# Substitutions in a minibinder for a Helicobacter putative beta-galactosidase

The target is a putative beta-galactosidase from Helicobacter, or possibly one domain of it.

Target sequence: MSILRRACQILAQVFPDAHFILDSNTIQNPGLFVIIEGVERLDIQSVRLPCSLYCAFLGVGNQLWENLDPILDFFHSNPSFLEGRFDFYKMSLQEVKEHLSLAHVQFSLRLFKE

Starting binder, 75 residues: ENYKNASEEEVKKVLEKLEKEVDEAVAKIKAEKDPKKKKELKLEGYRMAFRMFIIFAYRENMEPVARLRRKLFRQ

The two are predicted to dock like this:
Amino acid sequence: MSILRRACQILAQVFPDAHFILDSNTIQNPGLFVIIEGVERLDIQSVRLPCSLYCAFLGVGNQLWENLDPILDFFHSNPSFLEGRFDFYKMSLQEVKEHLSLAHVQFSLRLFKE
Amino acid sequence: ENYKNASEEEVKKVLEKLEKEVDEAVAKIKAEKDPKKKKELKLEGYRMAFRMFIIFAYRENMEPVARLRRKLFRQ
């Protein structure tokens, strides 16, 4: 099974009902959106896939942080699931359009070659 | 299902059901002694938490959902 297919399977299992997209400019509705940004060789035995998770939701202000805390809780421990390690780098927040907020989580998925 | 057009009463019923499901999931994680099975149960908890985000992403008051998700992530 290819590295990209394995990565997609892992991401789809961890982030249920997520939409795999190529460009964040296509995000117009609430939901979860995933971009695999690339593939990097980490060493002879492993690869690193830079990824983005976009969490789009309605709302602003203090309730924003309550929506974001569980995302940070998941990523803060750099968890390993399904043979992939999730390395958190950054979360940023923006407003895409009136009342639609977007949390952008930058992370990498580390996989061993098999 | 995203509950975009759900009434406040429908949302309340869904939250009550989700709270029971979250408490059951947390109890299963705490009781499991096999590290491999416990990790699988934790993953199911994370999936549940992300699904709750999707279900309620069209609604502005997310505090009750955030509390339930925090229960799952404390495992």
């Amino acid at each position: 099974m290819s590295i990209l297919r394995r990565a997609c399977q892992i991401l789809a299992q961890v982030f249920p009902d997520a939409h795999f997209i190529l460009d964040s400019n296509t995000i117009q509705n609430p939901g979860l959106f995933v971009i695999i940004e690339g593939v990097e060789r980490l060493d002879i035995q492993s690869v690193r896939l830079p990824c983005s998770l976009y969490c789009a939701f309605l709302g602003v202000g203090n309730q924003l942080w309550e929506n974001l805390d569980p995302i940070l809780d998941f990523f803060h421990s750099n968890p390993s699931f399904l043979e992939g390690r999730f390395d958190f780098y950054k979360m940023s927040l923006q407003e895409v359009k009136e009342h639609l907020s977007l949390a952008h989580v930058q992370f990498s998925l580390r996989l061993f070659k098999e | 299902e995203n509950y975009k057009n759900a009434s406040e009463e429908e949302v309340k019923k869904v939250l009550e059901k989700l709270e029971k499901e979250v408490d059951e999931a947390v109890a299963k994680i705490k009781a499991e002694k096999d590290p491999k099975k416990k990790k699988e149960l934790k993953l199911e908890g994370y999936r549940m938490a992300f699904r709750m985000f999707i279900i309620f992403a069209y609604r502005e008051n997310m505090e009750p959902v955030a509390r339930l998700r925090r229960k799952l992530f404390r495992q």

Nothing here is measured: the structures are predicted, and each effect comes from comparing the modelled interfaces.

## Round 1

Q: What do F50H in binder helix 2 and A66R in helix 3 do together?

A: The pair ranks worse than the starting design, our reference, and no reliable binding pose emerges. F50 had nestled among the target's F15, P16, L32 and F74, while A66 lay against target E66. Polar histidine may suit that oily patch poorly, or arginine may be too bulky; the two effects cannot be separated.

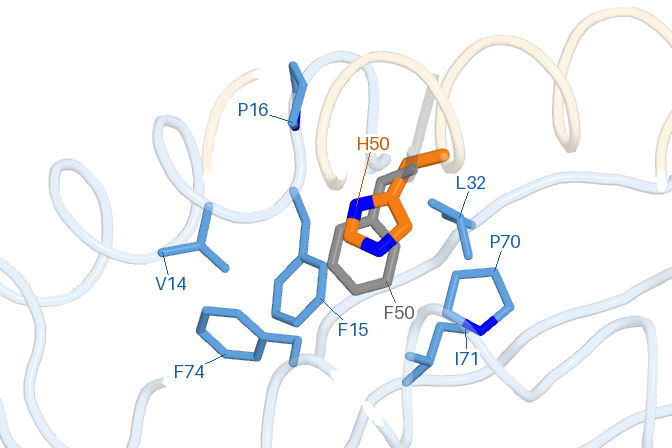
F50H near target F15, P16, L32 and F74, with the old side chain gray, the new one orange and target residues blue. Only one of the repeated predictions is pictured each time, with dashes for its possible hydrogen bonds; a bond that most other predictions lack is treated as absent in the text.

## Round 2

Q: How does R47N, in helix 2, compare?

A: It is expected to reduce affinity, and the binder's placement is again uncertain. R47 had hydrogen-bonded to the backbone of target Q13 and rested against Q13 and P16. Asparagine is probably too short to do the same job. The reference stays.

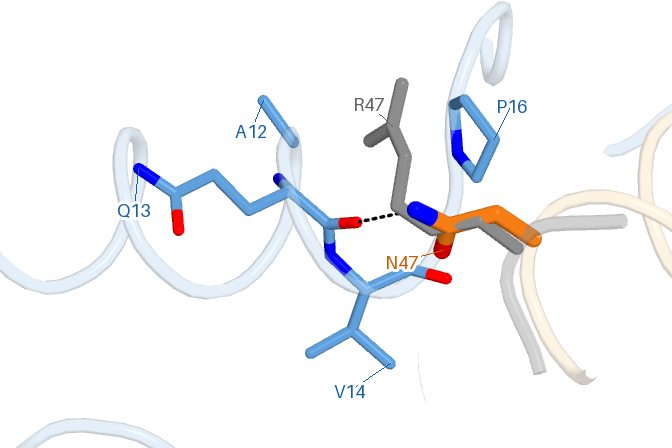
R47N beside target A12, Q13, V14 and P16.

## Round 3

Q: What follows from R70Q in helix 3?

A: The ranking is essentially unchanged. Neither side chain keeps up a contact with the target, so the charge seems dispensable in this design. The substitution is not kept.

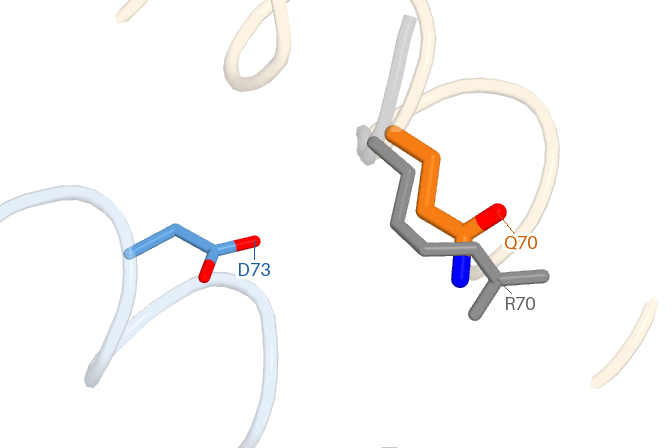
R70Q with target D73.

## Round 4

Q: And R69V, one position earlier?

A: Predicted affinity stays about level. Valine still leans on target P70 but loses arginine's hydrogen bond to the backbone of target E66, and binder F73 leaves target D73. That bond apparently matters little, and the reference keeps R69.

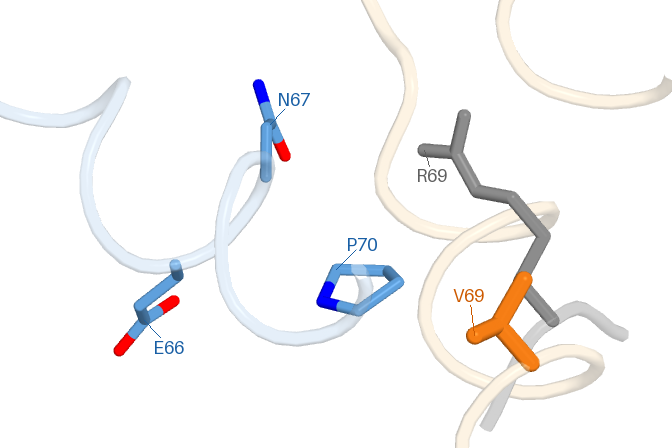
R69V near target E66, N67 and P70.

## Round 5

Q: What happens when I54N in helix 2 joins E63R and R69F in helix 3?

A: The trio is expected to enhance affinity and becomes the reference. I54 had pressed against the target's D17 and L32; asparagine keeps L32 and hydrogen-bonds to the backbone of P16. E63 had sat near another negative charge, target E66, with which arginine now forms a salt bridge. F69 stays on target P70, without arginine's backbone bond.

Elsewhere, binder Y46 reaches target N78, binder F53 meets target G31, and binder R70 pairs with target D69, while binder K39 loses its backbone bond to target S80. A new hydrogen bond and relief of charge repulsion are both plausible benefits, but no single substitution can take the credit.

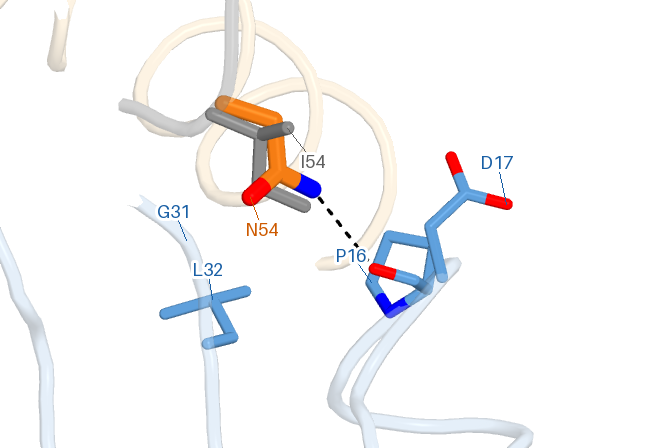
I54N among target P16, D17, G31 and L32.

## Round 6

Q: How do R47Q and A57G in helix 2 fare alongside F69I in helix 3?

A: This combination ranks worse and is dropped. Q47 retains the bond to the target's Q13 backbone, and I69 still touches target P70. The clearest loss is at 57: alanine had contacted target F57 and made a backbone-to-backbone hydrogen bond with target L58, whereas glycine only grazes F57. Binder F53 also loses target G31 and A56, though N54 gains a bond to the target's L32 backbone. Flexible glycine may loosen this end of the helix, but the other substitutions could share the blame.

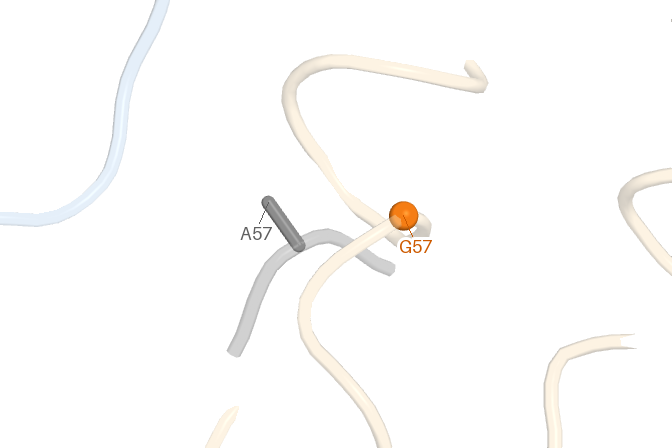
A57G, with the old binder laid onto the new pose and no target residue close enough to be drawn.

## Round 7

Q: What is the effect of Y46R in helix 2?

A: The model points to reduced affinity, so Y46 stays. Tyrosine had lain against the target's F74 and N78; arginine touches F74 and F81. Although it still reaches the target, a flexible, charged chain is probably a poorer partner for these phenylalanines than an aromatic ring.

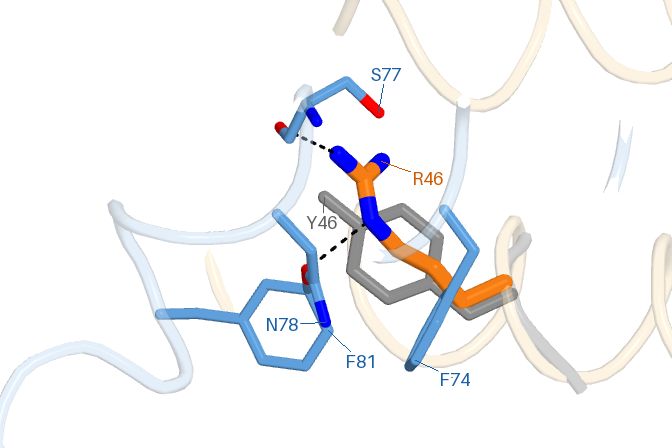
Y46R near target F74, S77, N78 and F81.

## Round 8

Q: Where does M62Y, in helix 3, land?

A: It ranks worse and is set aside. Tyrosine keeps methionine's contact with target N67, adds target F57 and hydrogen-bonds to the backbone of target L58. However, binder F53 loses target G31 and A56, and binder R70 loses its salt bridge to target D69. The rigid ring may win its local contacts by disturbing the wider fit.

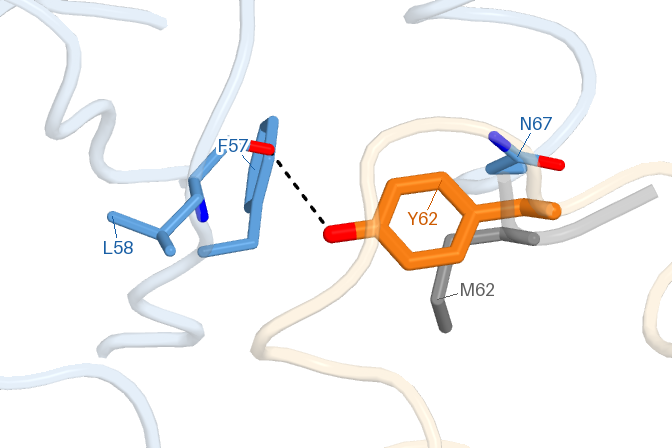
M62Y beside target F57, L58 and N67.

## Round 9

Q: What does F73H do near the end of helix 3?

A: Enhanced affinity is predicted, making this the new reference. Histidine preserves phenylalanine's contacts with target P70 and F74, adds D73, and hydrogen-bonds to the P70 backbone. Binder Y46 loses target N78. A ring that can also donate a hydrogen bond seems well matched to this partly polar edge.

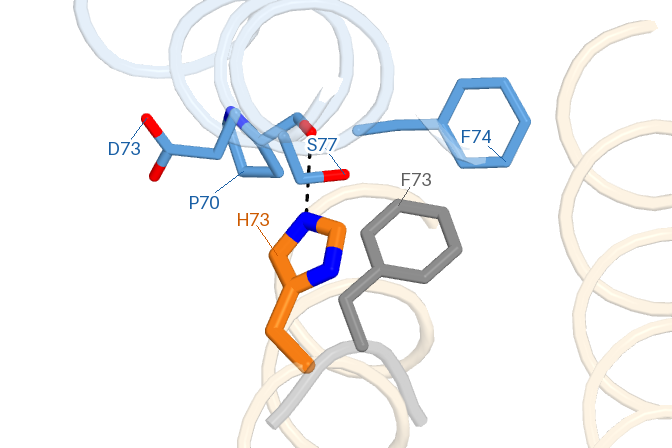
F73H with target P70, D73, F74 and S77.

## Round 10

Q: How does the design respond to R47T plus Y58M, both in helix 2?

A: It ranks far worse, and neither is kept. T47 still bonds to the target's Q13 backbone and touches P16, but no longer lies against Q13. M58 contacts target P30, as tyrosine did. Binder K39 loses target F81, and binder E1 comes near the like-charged target D17. Shortening residue 47 echoes round 2, though losing a ring against proline could also matter. These modest shifts do not fully explain so large a drop.

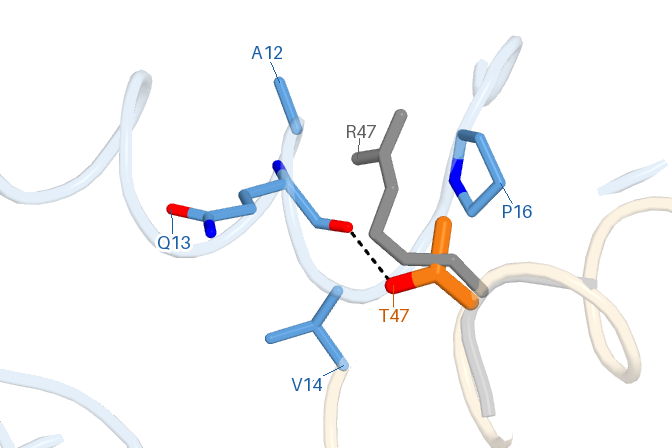
R47T beside target A12, Q13, V14 and P16.

## Round 11

Q: What comes of A25I in helix 1?

A: This one ranks better and is carried forward. Neither residue has a lasting target contact, and the only interface change is that binder R51 leaves target P16. The contacts do not explain the gain; firmer packing within the binder is one possibility.

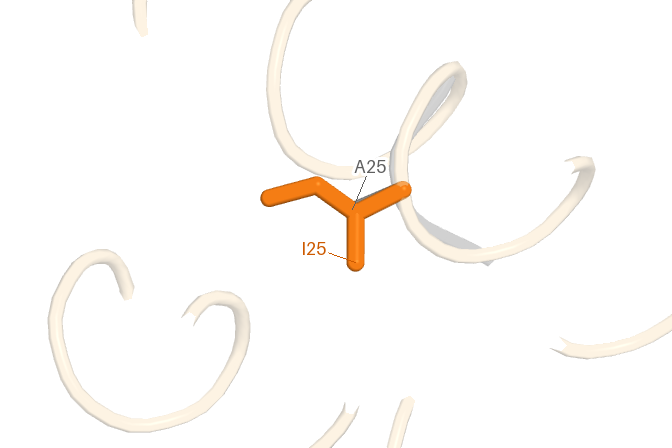
A25I, with no target residue close enough to be drawn.

## Round 12

Q: What if F50H is paired with M62I in helix 3?

A: A large reduction in affinity is expected, and the prediction settles on no dependable pose. In the reference, which stands, F50 fills the patch formed by target F15, P16, L32 and F74, and M62 touches target N67. Both designs carrying F50H have lost a reliable pose, which suggests the patch needs a hydrophobic ring, although F50H is never tested alone.

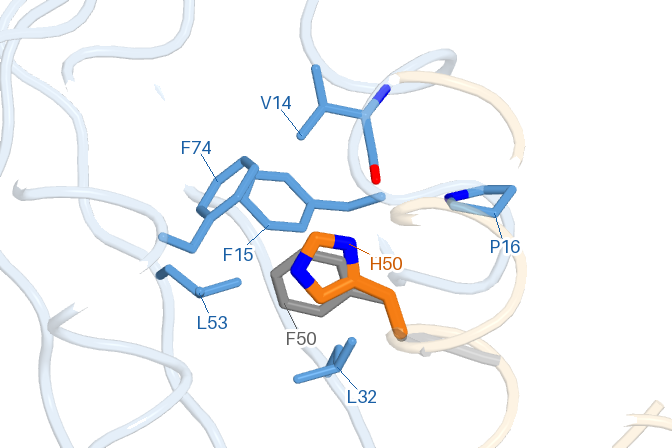
F50H near target V14, F15, P16, L32, L53 and F74.

## Round 13

Q: How do A27E in helix 1 and E60N in the loop after helix 2 perform?

A: Together they rank better, and both enter the reference. Position 27 has no persistent target contact before or after. E60 had rested on the target's L58 and G59, whereas asparagine just brushes L58, G59 and V60. Removing a charge beside these nonpolar residues may help, but the contacts offer no clear explanation, and either substitution could be responsible.

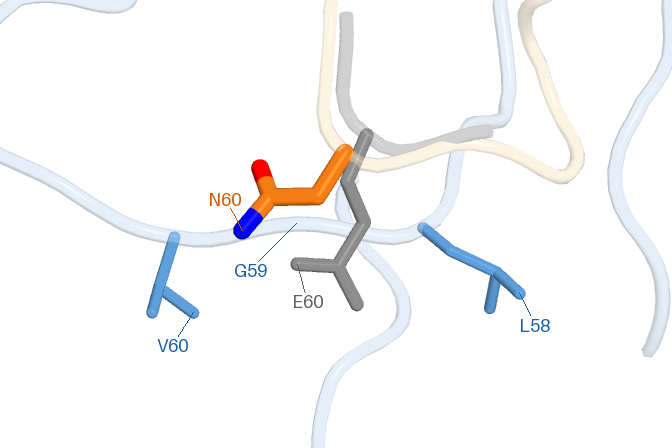
E60N near target L58, G59 and V60.

## Round 14

Q: What does the charge reversal K17E do in helix 1?

A: The ranking hardly moves, consistent with neither side chain engaging the target. The reference retains K17.

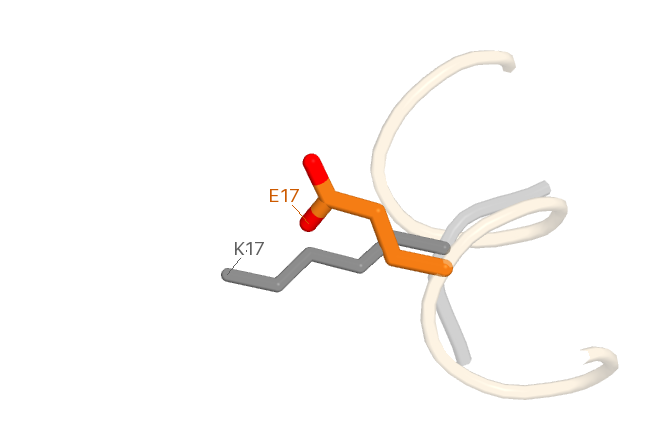
K17E, with no target residue near enough to show.

## Round 15

Q: What about A6M in the binder's N-terminal loop?

A: It is expected to enhance affinity and is adopted. Residue 6 makes no stable target contact in either form, but nearby binder Y3 now rests against target D17 and hydrogen-bonds to it. Binder F53 loses target A56. Methionine may act indirectly, settling the loop so that Y3 can reach its partner.

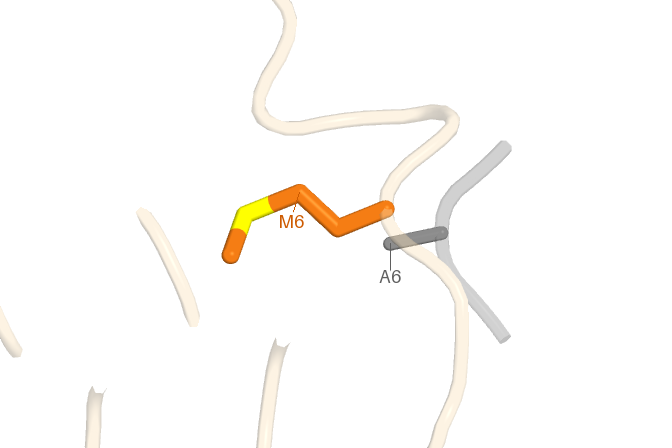
A6M, with no target residue within drawing range.

## Round 16

Q: How does N54D, in helix 2, turn out?

A: It ranks far worse, so N54 remains. Asparagine had touched target L32 and hydrogen-bonded to the backbone of target P16. Aspartate is similar in size but cannot donate that bond, and it places a negative charge beside target D17. Binder Y3 stops packing against D17, and binder F50 loses P16, though R47 regains it. Repulsion and the missing donor probably both contribute.

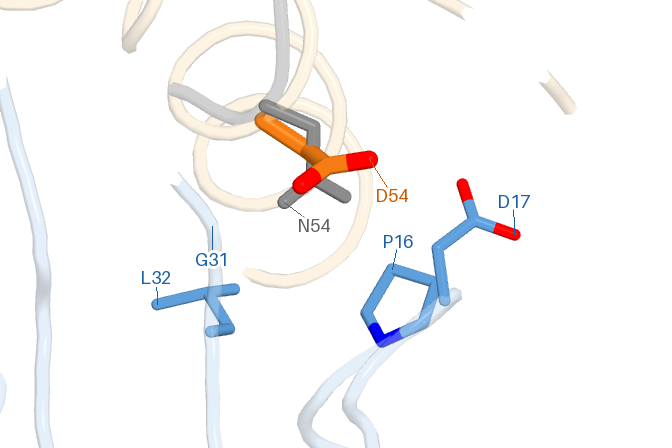
N54D among target P16, D17, G31 and L32.

## Round 17

Q: What results from Y3Q in the N-terminal loop?

A: Reduced affinity is predicted, and the reference keeps Y3. Tyrosine's packing and hydrogen bond with target D17 vanish, and glutamine finds no steady partner. Binder F69 also loses target F74. This supports the idea that the Y3 contact gained in round 15 is useful.

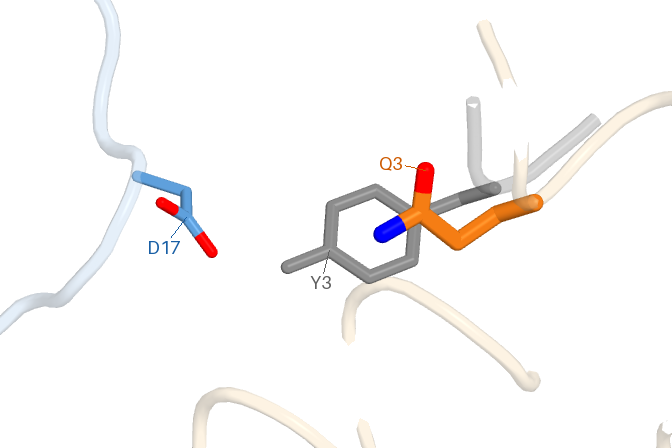
Y3Q with target D17.

## What this target wants from a binder

The best design is the reference from round 15, carrying A6M, A25I, A27E, I54N, E60N, E63R, R69F and F73H. It ranks far better than the start, and its interface is predicted with confidence.

Final binder: ENYKNMSEEEVKKVLEKLEKEVDEIVEKIKAEKDPKKKKELKLEGYRMAFRMFNIFAYRNNMRPVARLFRKLHRQ

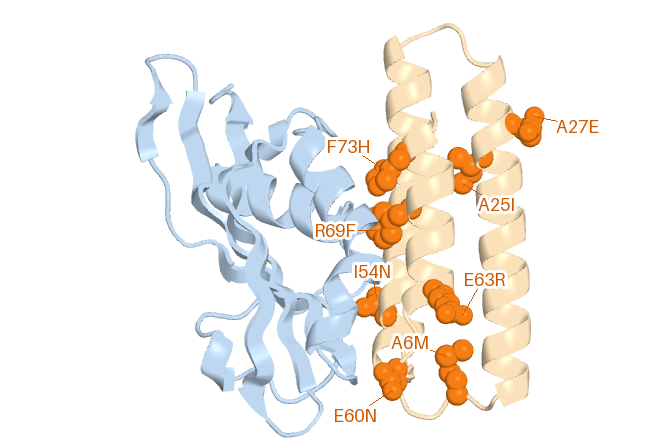
The whole final complex, with the target pale blue, the binder pale orange and the side chains that differ from the start as orange spheres.

The predictions favor a hydrophobic, largely aromatic face on binder helix 2. F50 covers target F15, P16, L32 and F74, and Y46 meets target F74 and F81. Binder F53, against target L32, C55, F57 and I71, and binder L43, against target V14, F81 and L82, extend that face, though neither was varied. Binder A57 and M62 lie against target F57, binder Y58 against target P30, and binder F69 against target P70, I71 and F74.

Around this core, the favored designs make hydrogen bonds to the target's backbone: a long arginine at 47 to Q13, a neutral asparagine at 54 to P16, the main chain of A57 to L58, and a histidine ring at 73 to P70. Tyrosine at 3 engages target D17, apparently helped by methionine at 6. The salt bridges from round 5 do not persist in the final model, so they look less central.

Above all, the predictions argue against a negative charge at binder position 54, next to target D17. They also disfavor asparagine at 47, arginine at 46, tyrosine at 62 and glutamine at 3. Histidine at 50, glycine at 57, methionine at 58 and other shorter side chains at 47 are suspect too, but were tested only in combination.